Side-chain swaps in a minibinder against a HEAT repeat protein

The target was a HEAT repeat domain-containing protein from Pseudomonadota.

Target sequence: MSLAVQEIMRIYSSHSTYREQVLKSLGQAGGEDAVKEIMRIYSSHSTYREQVLHALGEAGGEEAVKEIMRIYSSHSTYREQVLKALGRAGRKLA

Starting binder sequence: MVDKKLMIEFITFIMAGLEGLEKGDSSAQKIIDNAVSLFLDYVDGDKEAKKKLKKIIEEGKKQ

All structures and binding effects here were model predictions, and experiments might show something different.

1. The first mutant changed the binder from M to A at position 15, L to I at 18, D to G at 33 and L to V at 40. It ranked far worse than the starting design. M15 and L18 had covered the target's surface around L83, D33 had hydrogen-bonded to its Y72, and L40 had rested on its M69 and R70. The mutant could not be placed reliably, perhaps because packing was thinned on both binding helices at once.

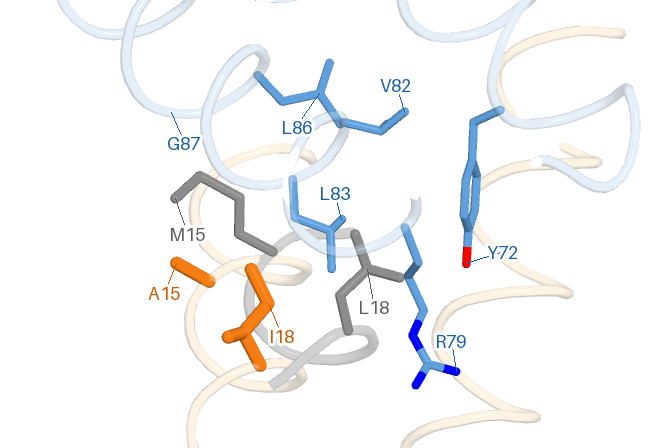
The binder's L to I at 18 and M to A at 15, with old side chains gray, new ones orange and target residues, including Y72, R79, L83 and L86, blue. Throughout, dashed lines are the polar contacts of just the one model drawn; the description keeps to bonds found in a majority of the models.

2. Swapping V to M at position 36 and F to Y at 39 sharply decreased predicted affinity. On the binder's second helix, V36 had met target M69 and Y72, while F39 had lain across target V65, K66 and M69. No dependable complex emerged. A longer side chain or a buried hydroxyl may have fitted poorly around that methionine.

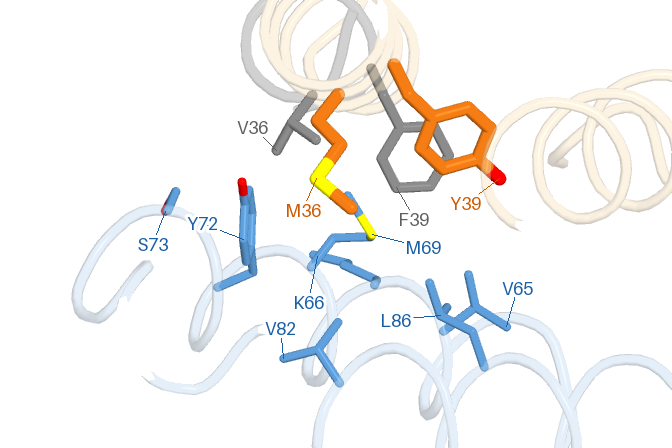
V to M at 36 and F to Y at 39, with target V65, K66, M69 and Y72.

3. With M to S at position 1 and M to L at 7, the binder ranked better, and this became the working design. L7, on the first helix, kept the methionine's contacts with target E62, V65 and L93. Residue 1 only grazed E62 in either form, but the backbone of binder V2 gained a hydrogen bond to it. That bond or the less flexible leucine could have accounted for the gain.

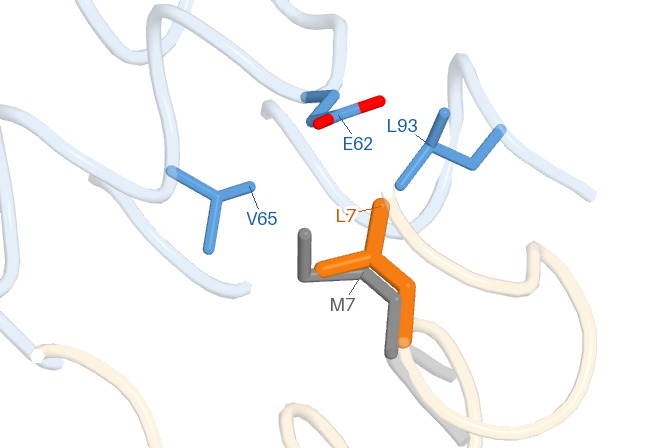
M to L at 7, with target E62, V65 and L93.

4. This mutant combined S to M at position 1, I to T at 11, L to Y at 18 and V to L at 43. Predicted affinity decreased steeply. I11 had sat against target V65, L86 and G90, L18 among target Y72, R79 and L83, and V43 on target K66. A polar threonine in a greasy patch and a bulky ring at 18 were plausible culprits, though there was no trustworthy pose to inspect.

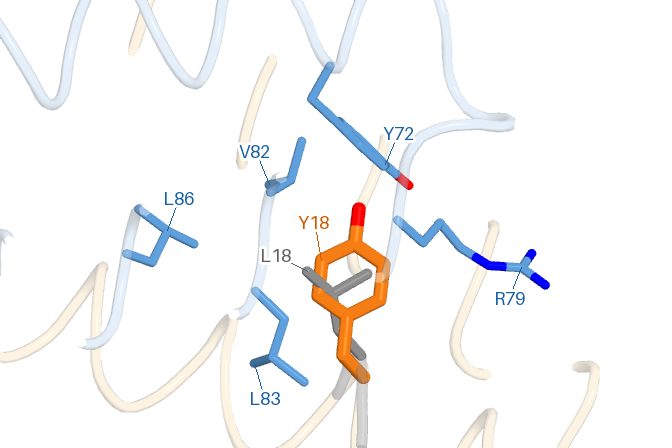
L to Y at 18, laid onto the earlier design's pose, with target Y72, R79, V82 and L83.

5. Next came L to F at position 7, Q to V at 29, I to V at 32 and F to P at 39. The mutant ranked far worse, and its binding mode was unresolved. Valine could not make Q29's hydrogen bonds to target Y72 and R79, and offered Y72 less surface than I32 had. Proline removed the ring at 39 and probably strained the helix, while F7 may have crowded target V65 and L93.

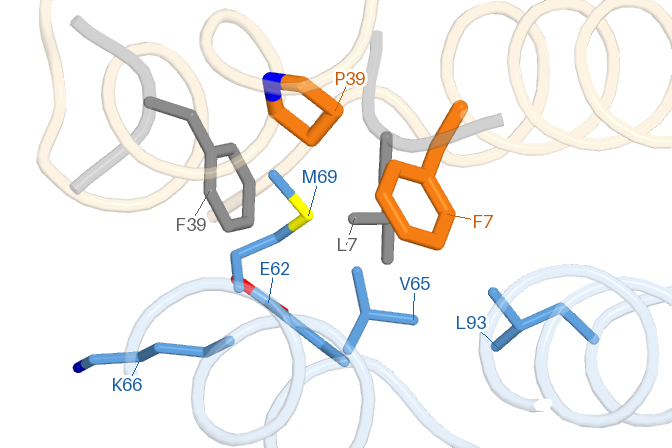
L to F at 7 and F to P at 39, with target E62, V65, K66, M69 and L93.

6. Swapping I to M at position 14 and D to E at 44 increased predicted affinity, and both entered the working design. Residue 14 moved its contact from target L86 to M69. The longer E44 formed salt bridges with target K66 and R70, where aspartate had reached only R70. Binder L21 and E22 settled against target R79, with E22 forming a salt bridge. Together these gains apparently outweighed the lost hydrogen bonds from binder Q29 to R79 and from binder D33 to target Y72.

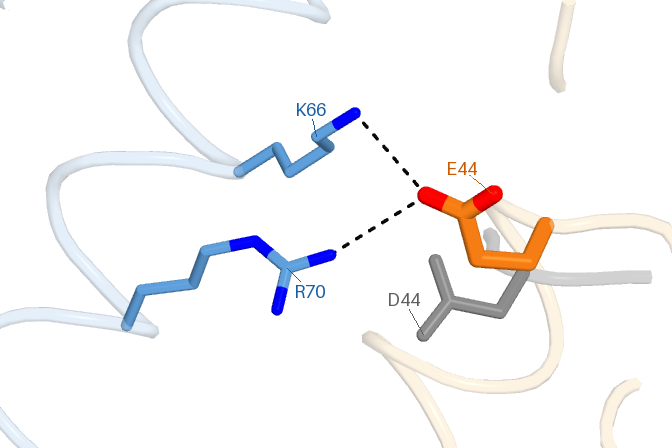
D to E at 44, with target K66 and R70.

7. A mutant carrying I to L at position 8, M to Q at 15, G to E at 17 and K to Q at 52 ranked worse. L8 made fuller contact with target L93, but Q15 touched only target L83, whereas methionine had also reached L86 and G87. Binder E22 let go of target R79 too. Residues 17 and 52 had no lasting contact before or after, so the polar swap at 15 was a reasonable suspect, though it was not tested alone.

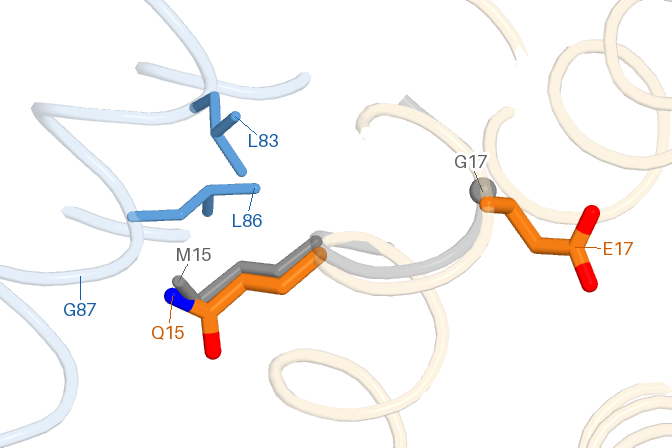
M to Q at 15 and G to E at 17, with target L83, L86 and G87.

8. Changing A to T at position 28 and Q to S at 29 left the ranking essentially level, and the working design was retained. Residue 28 stayed off the interface. Target Y72 lost its hydrogen bond from residue 29 and its contact with binder I32, while binder L18 picked up target V82. Those Y72 contacts therefore seemed dispensable or readily offset.

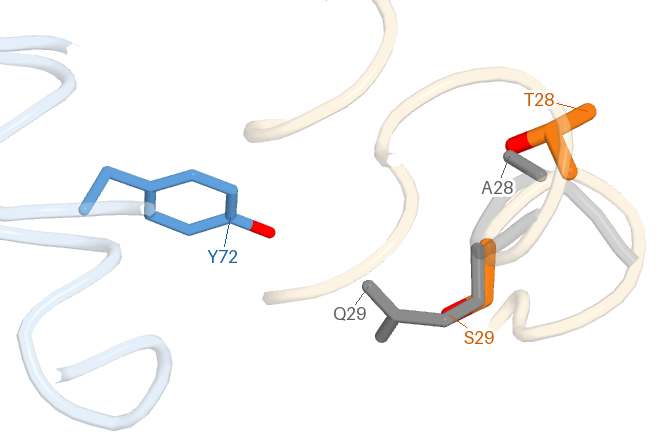
Q to S at 29 and A to T at 28, with target Y72.

9. After F to M at position 10 and F to V at 39, predicted affinity decreased greatly. Both rings had pressed on target M69, and F39 had also covered target V65 and K66. The mutant had no well-defined placement, which suggested that smaller hydrophobic side chains could not replace this aromatic pair.

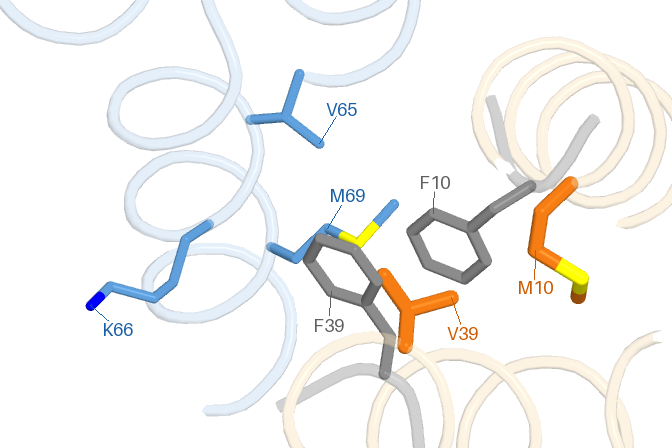
F to V at 39 and F to M at 10, with target V65, K66 and M69.

10. The pairing of S to M at position 1 with E to A at 22 ranked worse. Residue 1 still only brushed target E62, whereas alanine gave up both the packing and the salt bridge that E22 had made with target R79. Losing that charge pair was the likelier cause.

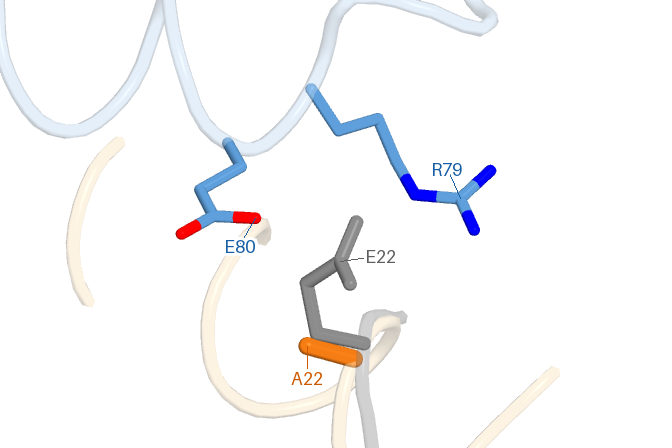
E to A at 22, with target R79 and E80.

11. Here the swaps were F to Y at position 10, L to V at 18, L to Y at 21 and E to L at 44. The result ranked far worse. Y10 only skimmed target M69, V18 kept target R79 but lost Y72 and L83, Y21 hardly reached R79, and L44 could form no salt bridges. The whole binder shifted, its L7 leaving target E62, V65 and L93 for L86. Weakening several anchors together probably allowed the slide.

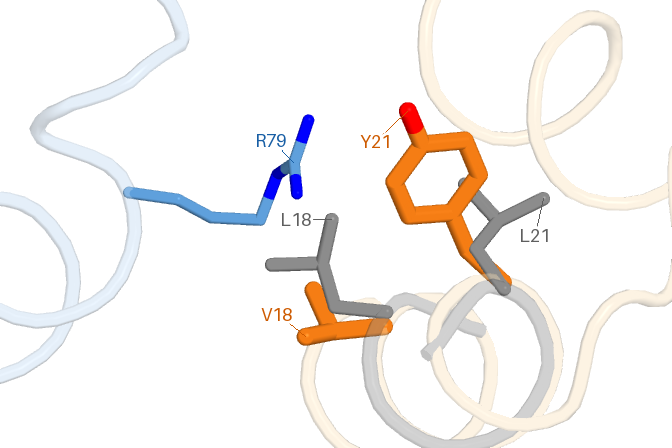
L to V at 18 and L to Y at 21 near target R79, with the old binder laid onto the new pose.

12. Swapping S to K at position 1 and F to S at 10 brought a large decrease in predicted affinity. K1 found no stable partner, and the small, polar S10 scarcely met target M69. Binder E22 also stopped packing against target R79, although binder D33 regained its hydrogen bond to target Y72. The gap left by the ring was the most natural explanation.

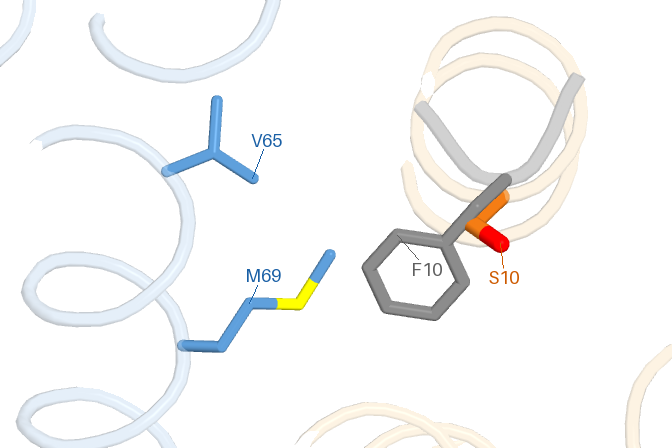
F to S at 10, with target V65 and M69.

13. With V to H at position 2 and M to L at 14, the mutant ranked far worse. H2 lost the backbone hydrogen bond and most of the contact with target E62. L14 touched both target M69 and L86, and binder K4 and D33 gained contacts, but binder E22 parted from target R79. The losses at E62 and R79 seemed a better explanation than any lack of packing at 14.

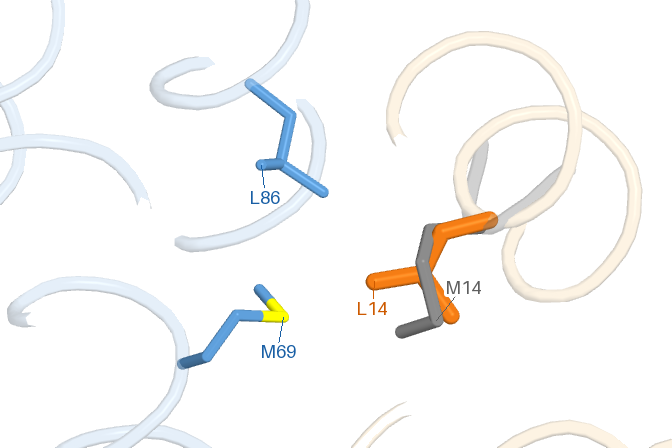
M to L at 14, with target M69 and L86.

14. The next mutant took L to E at position 21 and V to D at 43. Predicted affinity decreased markedly. E21 hydrogen-bonded to target Y72 and formed a salt bridge with R79, but binder E22 lost its own bridge to that arginine. D43 paired with target K66 while sitting close to the target's negative E62. Repulsion there, plus the cost of stripping water from the new carboxylates, may have exceeded what the new bonds returned.

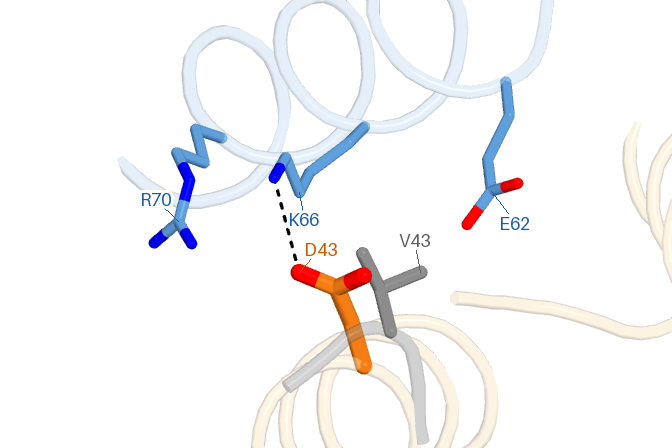
V to D at 43, with target E62, K66 and R70.

15. Changing S to K at position 1 and V to N at 2 made the binder rank worse. K1 made no persistent contact. N2 still lay against target E62 and hydrogen-bonded to it, in place of valine's backbone bond. Binder K4, F10 and Y42 all gained interactions, so the contacts did not readily explain the decline.

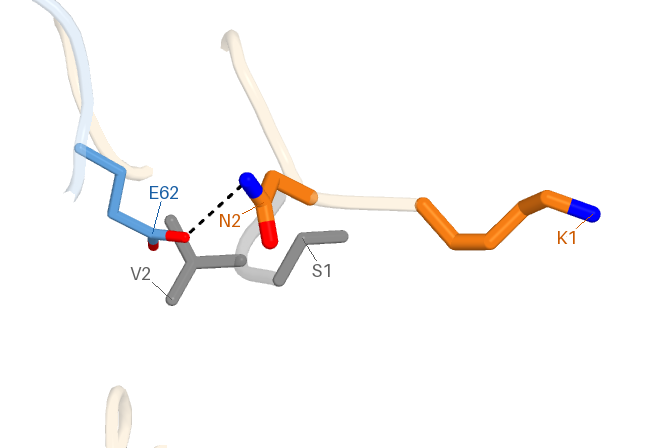
V to N at 2 and S to K at 1, with target E62.

16. This mutant combined I to L at position 8, T to R at 12, V to A at 43 and K to Q at 52. Predicted affinity increased, and all four swaps were kept. L8 rested on target L93, which isoleucine had only grazed, and A43 still met target K66. R12 and Q52 had no regular target partners. Closer packing at 8 may have helped, but L8 and Q52 had also appeared in the lower-ranking seventh mutant, so the accompanying swaps evidently mattered.

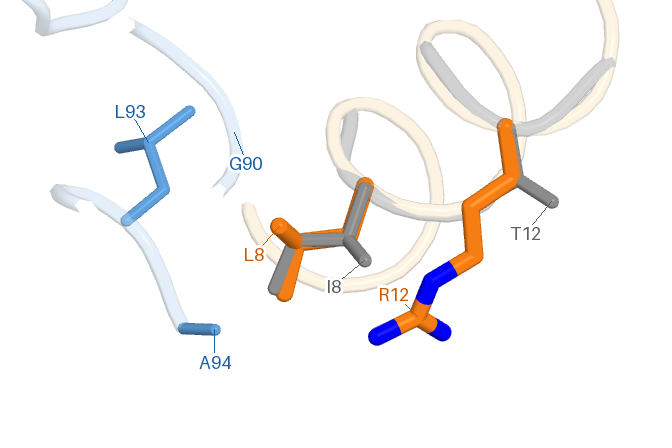
I to L at 8 and T to R at 12, with target G90, L93 and A94.

That mutant was the best overall. It carried the swaps from mutants 3, 6 and 16, ranked far better than the start and had a confidently predicted interface.

Final binder sequence: SVDKKLLLEFIRFMMAGLEGLEKGDSSAQKIIDNAVSLFLDYAEGDKEAKKQLKKIIEEGKKQ

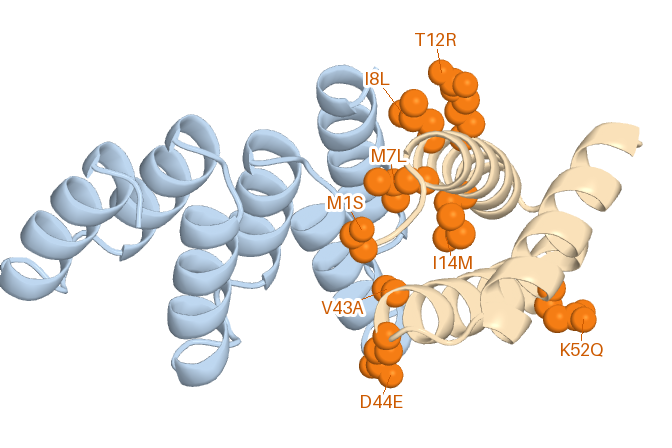
The whole final complex, with the target pale blue, the binder pale orange and side chains that differ from the start as orange spheres.

The predictions favored a binder that laid a hydrophobic face, built from two helices, across this target. At its center, F10 and F39 surrounded target M69 along with M14, V36 and L40. Binder L7, L8 and I11 covered the patch around target V65 and L93, while M15 and L18 covered that around target L83. Acidic side chains suited the edges, with E22 facing target R79 and E44 facing target R70. Valine was preferred at 2, with its backbone bonded to target E62, and a small nonpolar residue at 43. The hydrogen bond from Q29 appeared optional.

Because every mutant carried several swaps, the cautions about single positions remained inferences. The predictions disfavored designs that replaced either central phenylalanine, even with tyrosine, put small or polar residues at 11 or 15, or reshaped L18. They also went against adding acids at 21 and 43 together, where new salt bridges came with the loss of an existing one and with a like charge beside target E62.